# Nanobody variants against yeast LSM12

The target was the Sm domain of protein LSM12 from Saccharomyces cerevisiae.

Target sequence: MSVSLEQTLGFRIKVTNVLDVVTEGRLYSFNSSNNTLTIQTTKKNQSPQNFKVIKCTFIKHLEVIGDK

Starting nanobody, numbered sequentially along the chain: QVQLQESGGGLVQAGGSLRLSCTTSGRTSGVFVISWFRQAPGEEREFVGAISWSGMDTYYADSVKGRFTISRDNAKNTFYLQMNSLKTEDTAVYYCAAYAFDKSPSPRVIHYWGQGTQVTVSS

Predicted starting complex, target first:
């Protein structure tokens, strides 16, 4: 049984894409149907909420940088 | 967890073709992308391209787009880098790498690397 993606949801991550653009935020979801990560870039109680969607194949570097 | 081993490197003339293999073994649960990188002497490691673990999505660096193709052999958990129209600037050690979510000892993202395979393109 794999629990890795679900267990990392909500953790703060730093994604550097293949063009060296950095996105930081909380890992909101991973969609295995289209292989995308959705990153919440705003605080969870902020209004409005902003999200970025990144294809996993466009990622050069990815790391966990903080707790949920 | 996951182990990666590259093979298929060697010496090839410019204009030629070569296919590299990345064989995955061990625990692959949590792996979501396989990437190829290369490193020439005195240079920083360069992204070449990536494929989703499912094999359905690919992306290529501009320097190799149209010449290199990444694919997956689902039956063997092997990923290929097909390199066509090779140039001398393609000379490097090629690495396959995997990003995986891991749960132990705590949730994290781990970047696994193979040991690399040398590709030398002669003029």
């Amino acid at each position: 049984m794999s629990v890795s993606l679900e267990q990392t949801l909500g953790f703060r991550i730093k994604v550097t894409n293949v063009l060296d653009v950095v996105t930081e935020g909380r890992l909101y979801s991973f969609n295995s149907s289209n292989n995308t990560l959705t990153i919440q870039t705003t605080k969870k109680n902020q209004s409005p909420q902003n999200f970025k969607v990144i294809k996993c194949t466009f990622i050069k570097h990815l790391e966990v940088i903080g707790d949920k | 967890q996951v182990q990666l081993q590259e093979s298929g490197g060697g010496l090839v003339q410019a204009g030629g073709s070569l296919r590299l293999s990345c064989t995955t073994s061990g625990r692959t649960s949590g792996v979501f992308v396989i990437s190829w990188f290369r490193q020439a002497p005195g240079e920083e490691r360069e992204f070449v391209g990536a494929i989703s673990w499912s094999g359905m999505d690919t992306y290529y660096a501009d320097s190799v787009k149209g010449r290199f193709t990444i694919s997956r052999d689902n039956a063997k958990n092997t990923f290929y880098l097909q390199m066509n129209s090779l140039k001398t600037e393609d000379t490097a050690v090629y690495y396959c790498a995997a990003y995986a979510f891991d749960k132990s000892p705590s949730p994290r993202v781990i970047h696994y690397w193979g040991q690399g395979t040398q590709v030398t393109v002669s003029s």

All structures and binding effects were computed rather than measured, and may be mistaken.

## Y99L+K103A

The CDR3 variant Y99L+K103A ranked far better than the starting design and became the baseline. Tyr99 had hydrogen-bonded to target His61 and the Leu62 backbone, whereas Leu99 only grazed target Ile59. Ala103 kept the lysine's contact with target Gln7 and added Ser4.

Binder His111 now hydrogen-bonded to target His61, and binder Phe101 reached target Leu62. Removing the bulky tyrosine may have let these neighbors settle against the strand, although neither mutation was tested alone.

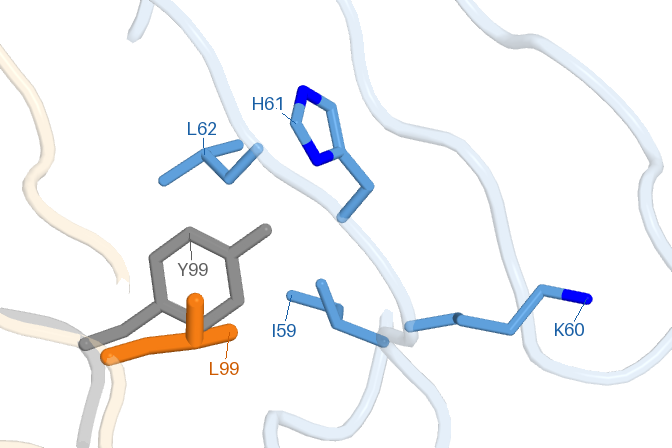
Y99L near target Ile59, Lys60, His61 and Leu62, with the old side chain gray, the new one orange and target residues blue. Here and below, any dashes link polar atoms that lie close in one sampled model; the text follows the consensus of the predictions, so the two can differ.

## F32R

F32R, in CDR1, was strongly disfavored by the calculation. Phe32 had rested against target Phe30, Cys56 and Leu62, and with arginine there the nanobody could not be placed reliably. This nonpolar patch probably offered nothing to offset the cost of burying a charge.

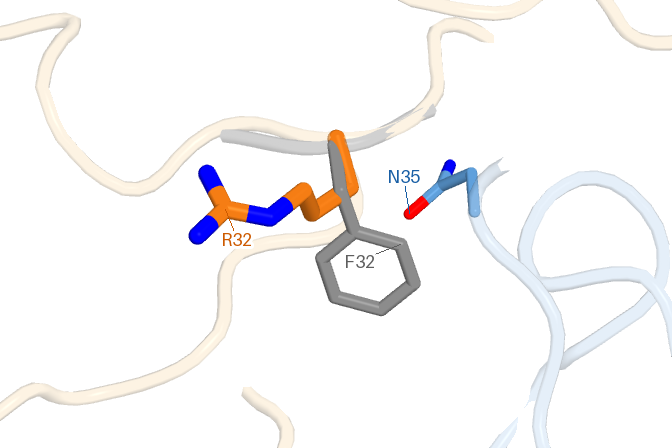
F32R near target Asn35, with the old binder overlaid on the new pose.

## I51N

The CDR2 mutation I51N left the ranking about the same and was not kept. Both side chains only brushed target Thr57, which suggested that their polarity mattered little to the interface. Elsewhere, binder Ser52 gained a hydrogen bond to target Asn35, while binder Val33 lost contact with target Thr57.

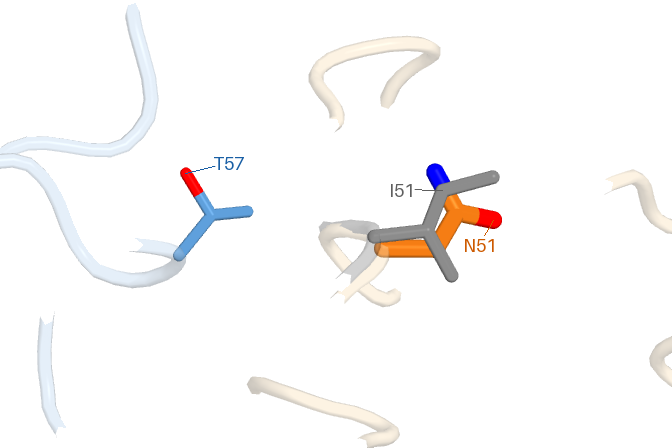
I51N beside target Thr57.

## Y59Q+F101H

Y59Q+F101H ranked far worse and gave no dependable model of the complex. Tyr59 in CDR2 had covered target Val18, Thr57 and Phe58, while Phe101 in CDR3 had nestled among target Ser4, Leu5, Thr8, Leu27 and Leu62. Smaller, more polar side chains probably suited these largely hydrophobic surfaces poorly, but their separate effects were unknown.

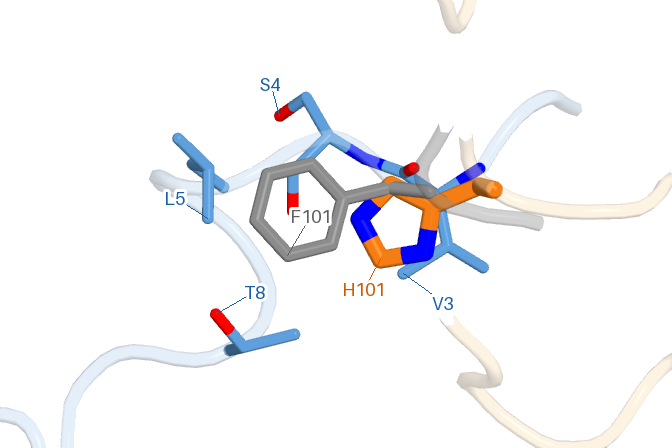
F101H near target Val3, Ser4, Leu5 and Thr8, with the old binder overlaid on the new pose.

## A103N

The calculation favored A103N, which joined the baseline. Ala103 had touched target Ser4 and Gln7, whereas Asn103 lay against Gln7 and hydrogen-bonded to it. An amide can both donate and accept hydrogen bonds, so the gain plausibly came from giving the glutamine a polar partner.

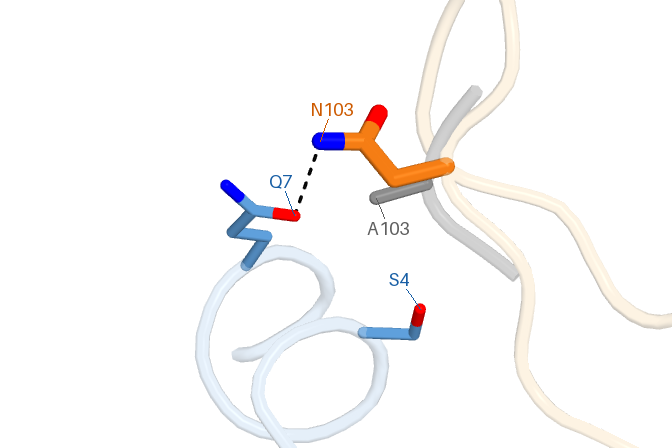
A103N beside target Ser4 and Gln7.

## S106R

S106R, in CDR3, ranked level with the baseline and was set aside. Ser106 had made no consistent target contact, but Arg106 formed a salt bridge with target Asp67. Hydrogen bonds also appeared elsewhere, to target Ser2, Ser4 and Asn35. Polar partners must give up interactions with water, which may explain why these additions brought no advantage.

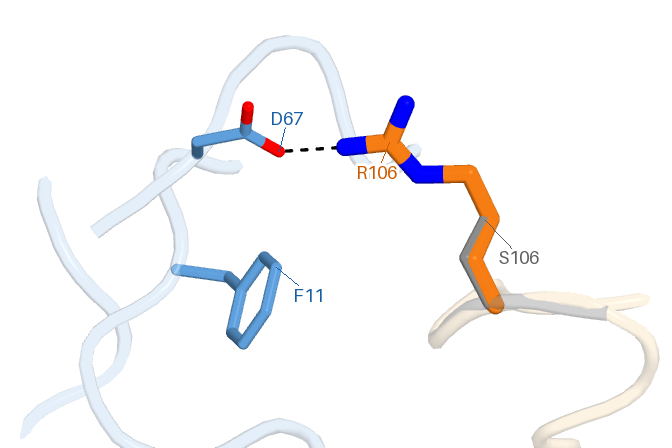
S106R with target Phe11 and Asp67.

## N103A+H111D

The CDR3 pair N103A+H111D made no appreciable difference, and the baseline stood. Ala103 lost the hydrogen bond to target Gln7. Asp111 still hydrogen-bonded to target His61, but lacked the histidine's packing there and its bond to the target Leu62 backbone. Since alanine had ranked below asparagine at 103, Asp111 may have compensated, though the contacts did not show how.

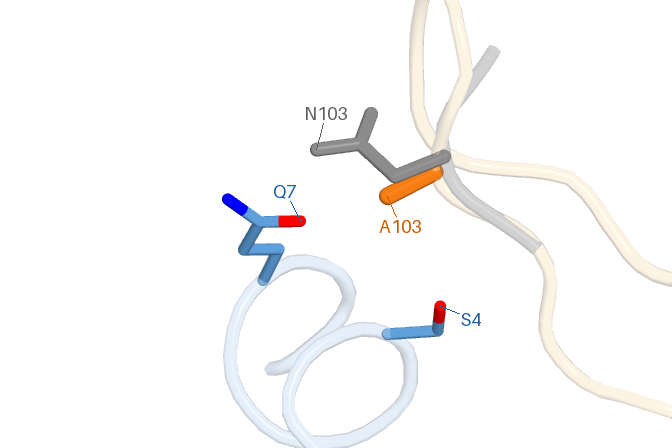
N103A beside target Ser4 and Gln7.

## F32I

F32I ranked slightly better and was carried forward. Ile32 preserved the contacts with target Phe30 and Cys56 but gave up Leu62, which binder Leu99 now touched. The smaller side chain apparently kept the patch covered while leaving more room for CDR3.

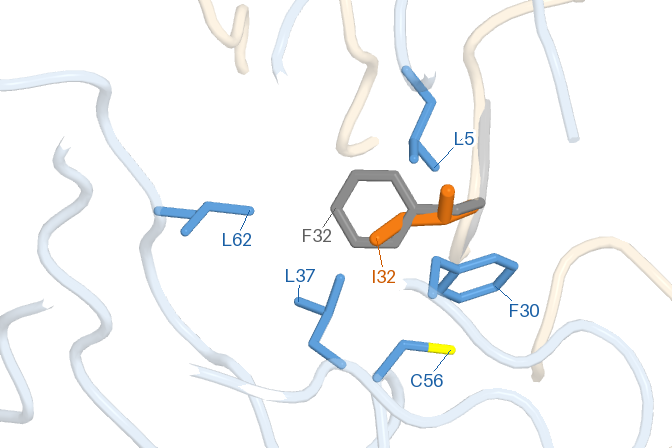
F32I among target Leu5, Phe30, Leu37, Cys56 and Leu62.

## V33N+T58S

The calculation strongly disfavored V33N+T58S. Val33 in CDR1 had fitted against target Cys56 and Thr57, whereas Asn33 hydrogen-bonded to the target backbone at Cys56 and Ile59. In CDR2, Thr58 and Ser58 alike scarcely reached the target.

Binder Ile32 lost target Phe30, binder Tyr59 lost target Thr57, and binder Asp57 lost its salt bridge to target Lys55. Position 33 was the likelier cause, given its closer contact, but it was not isolated.

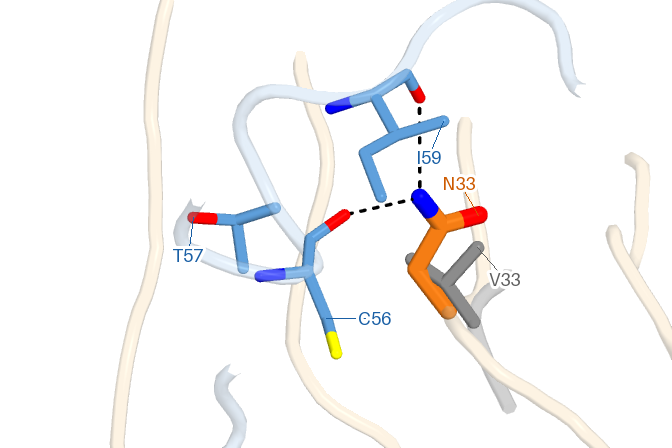
V33N with target Cys56, Thr57 and Ile59.

## V33F

V33F ranked far worse than the baseline. The valine's fit against target Cys56 and Thr57 gave way to an uncertain placement of the whole nanobody. Because phenylalanine is also hydrophobic, the result pointed to a limit on size or shape.

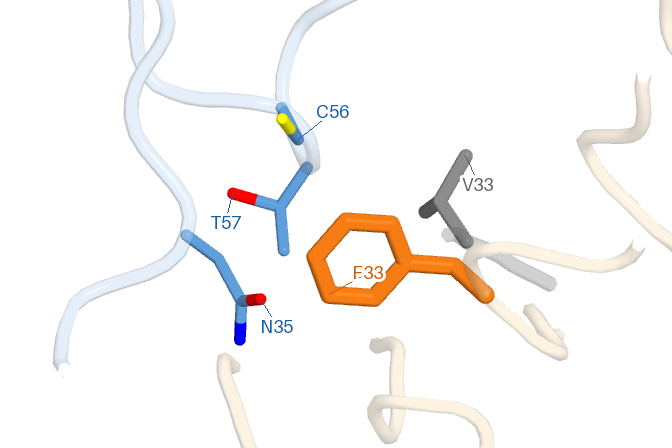
V33F near target Asn35, Cys56 and Thr57.

## V33A+N103A

V33A+N103A was disfavored by the calculation. Ala33 touched target Cys56 but no longer Thr57, and Ala103 gave up the hydrogen bond to target Gln7. Binder His111 also lost its hydrogen bonds to target His61 and Leu62. Alanine may have underfilled site 33, but reversing the favorable A103N mutation could also have explained the decline.

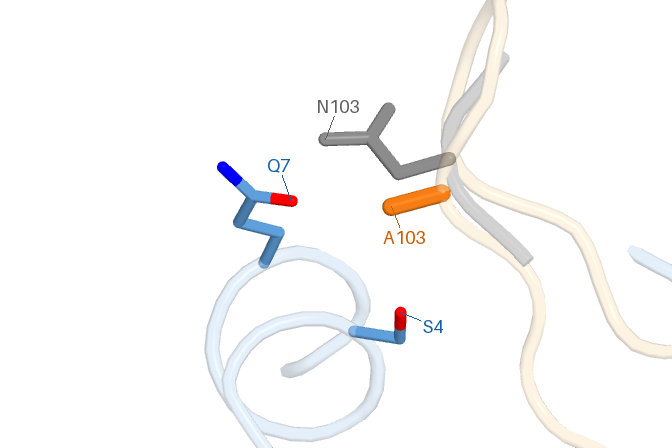
N103A with target Ser4 and Gln7.

## V109F

With V109F in CDR3, the design ranked far worse. Val109 had touched only target Leu62, while Phe109 spread across target Leu5, Thr8, Leu62, Glu63 and Val64. However, binder Ile32, Val33 and Ser52 lost their packing against target Phe30, Cys56 and Asn35, respectively. The ring seemed to win local contact at the expense of the other loops.

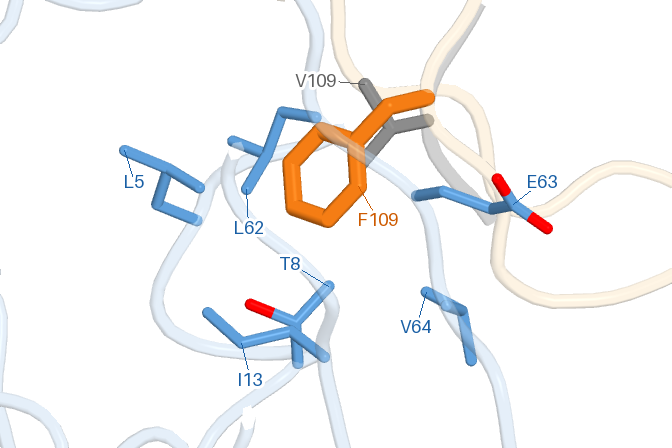
V109F among target Leu5, Thr8, Leu62, Glu63 and Val64.

## V33L

V33L was heavily disfavored, and no trustworthy arrangement of the complex emerged. Leucine is only one carbon larger than valine, but it branches farther from the backbone. Together with V33F, this suggested that the space beside target Cys56 and Thr57 required a compact side chain.

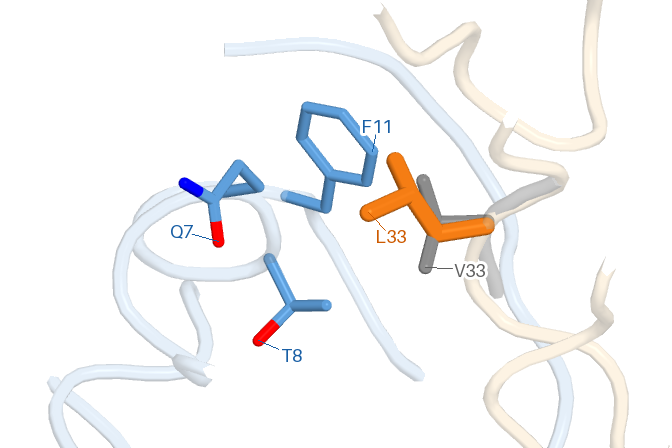
V33L with target Gln7, Thr8 and Phe11, with the old binder overlaid on the new pose.

## I32R+H111A

I32R+H111A ranked far worse, leaving the binding geometry unresolved. Binder Ile32 had met target Phe30 and Cys56, and binder His111 had hydrogen-bonded to target His61 and the Leu62 backbone, which an alanine side chain cannot do. Arginine at 32 had already been strongly disfavored alone, so the cost of H111A could not be judged.

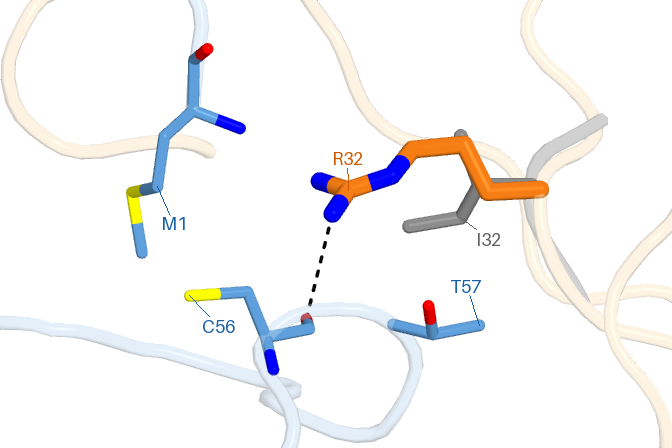
I32R near target Met1, Cys56 and Thr57, with the old binder overlaid on the new pose.

## S52H+P107Y

The calculation strongly disfavored S52H+P107Y. His52 in CDR2 kept the serine's contact with target Asn35 and added a hydrogen bond. Pro107 in CDR3 had sat against target Gln7, Thr8 and Phe11, whereas Tyr107 met Thr8 and Val64. The nanobody shifted, losing contacts with target Phe30 and Lys60 and the salt bridge to Lys55. Added bulk at either position, or the loss of proline's rigidity, could have been responsible.

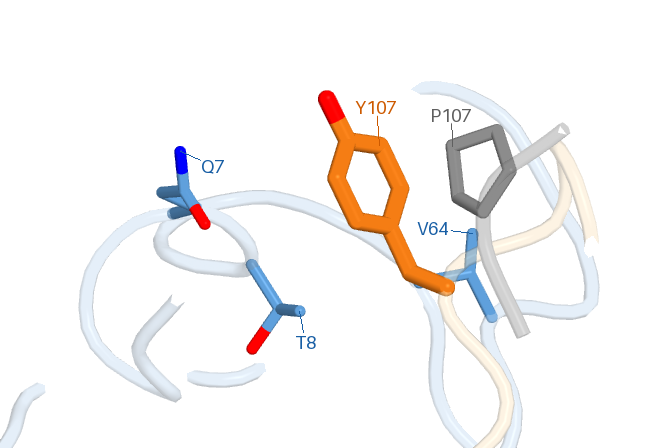
P107Y near target Gln7, Thr8 and Val64, with the old binder overlaid on the new pose.

## D57E

The ranking was essentially unchanged by D57E in CDR2, and aspartate was retained. Glu57 maintained the salt bridge to target Lys55 and touched target Asn35 without the former hydrogen bond. Keeping the negative charge appeared to be enough, despite the longer side chain.

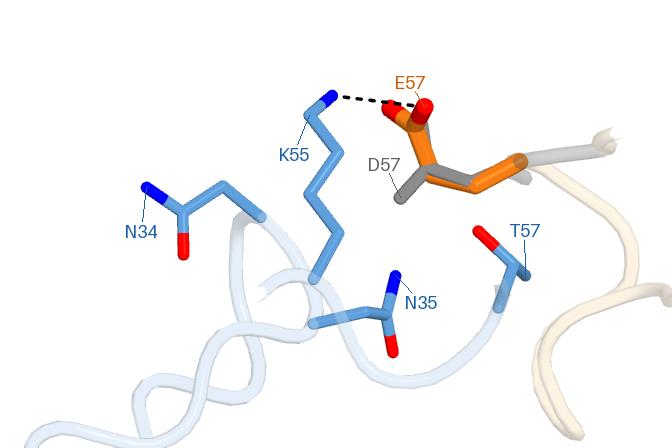
D57E with target Asn34, Asn35, Lys55 and Thr57.

## V109K

V109K ranked worse than the baseline. Unlike the valine, which had leaned on target Leu62, Lys109 found no lasting partner. Binder Asn103 also lost target Gln7, and binder Phe101 lost target Ser4. A charged side chain was probably a poor match for the leucine, and contacts gained elsewhere did not compensate.

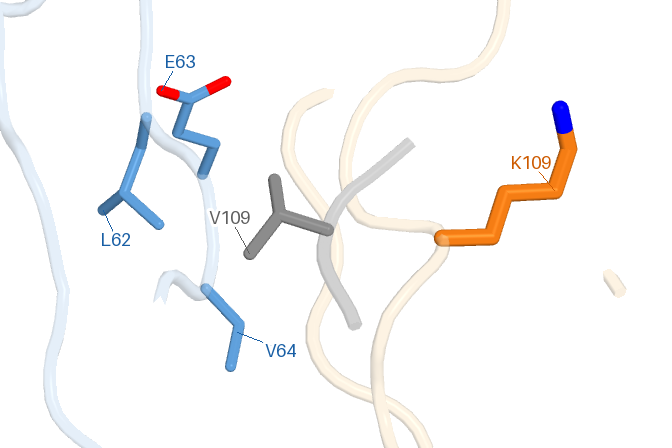
V109K near target Leu62, Glu63 and Val64.

## F32I+Y99L+K103N

The best design carried F32I+Y99L+K103N relative to the start, with position 103 having passed through alanine. It ranked far better than the starting nanobody, and its interface was predicted with confidence.

Final sequence: QVQLQESGGGLVQAGGSLRLSCTTSGRTSGVIVISWFRQAPGEEREFVGAISWSGMDTYYADSVKGRFTISRDNAKNTFYLQMNSLKTEDTAVYYCAALAFDNSPSPRVIHYWGQGTQVTVSS

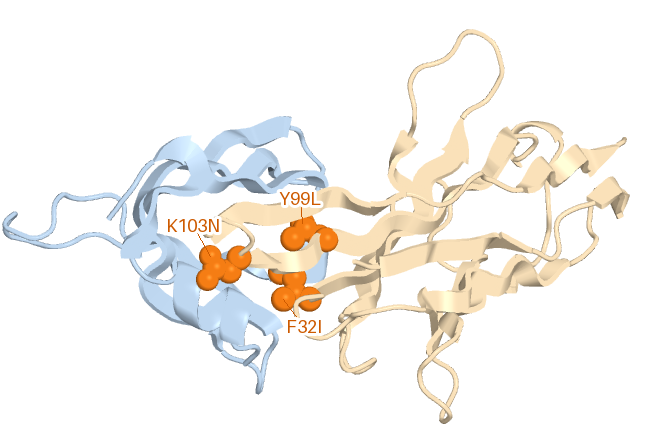
The final complex, with the target pale blue, the binder pale orange and the side chains of F32I+Y99L+K103N as orange spheres.

## What the predictions favored against LSM12

The predictions favored a closely fitted hydrophobic center. Binder position 32 suited a nonpolar side chain against target Phe30 and Cys56, with isoleucine slightly ahead of phenylalanine. Valine was preferred at 33, beside target Cys56 and Thr57, and at 109, beside target Leu62. Binder Tyr59, Phe101 and Pro107 supplied broad packing, and Leu99 belonged to the largest improvement, although these four positions were changed only in paired mutations.

Around that center, the favored polar pairings were binder Asn103 with target Gln7, an acidic residue at binder 57 with target Lys55, and a hydrogen-bonding residue at binder 111 with target His61.

The calculation disfavored arginine at 32, larger side chains at 33, and phenylalanine or lysine at 109. It also disfavored the paired variants that put asparagine at 33, more polar residues at 59 and 101, or bulk at 52 and 107. Extra contacts were not enough to raise the ranking, and variants that gained them while loosening the CDR1 packing on target Phe30 ranked far worse.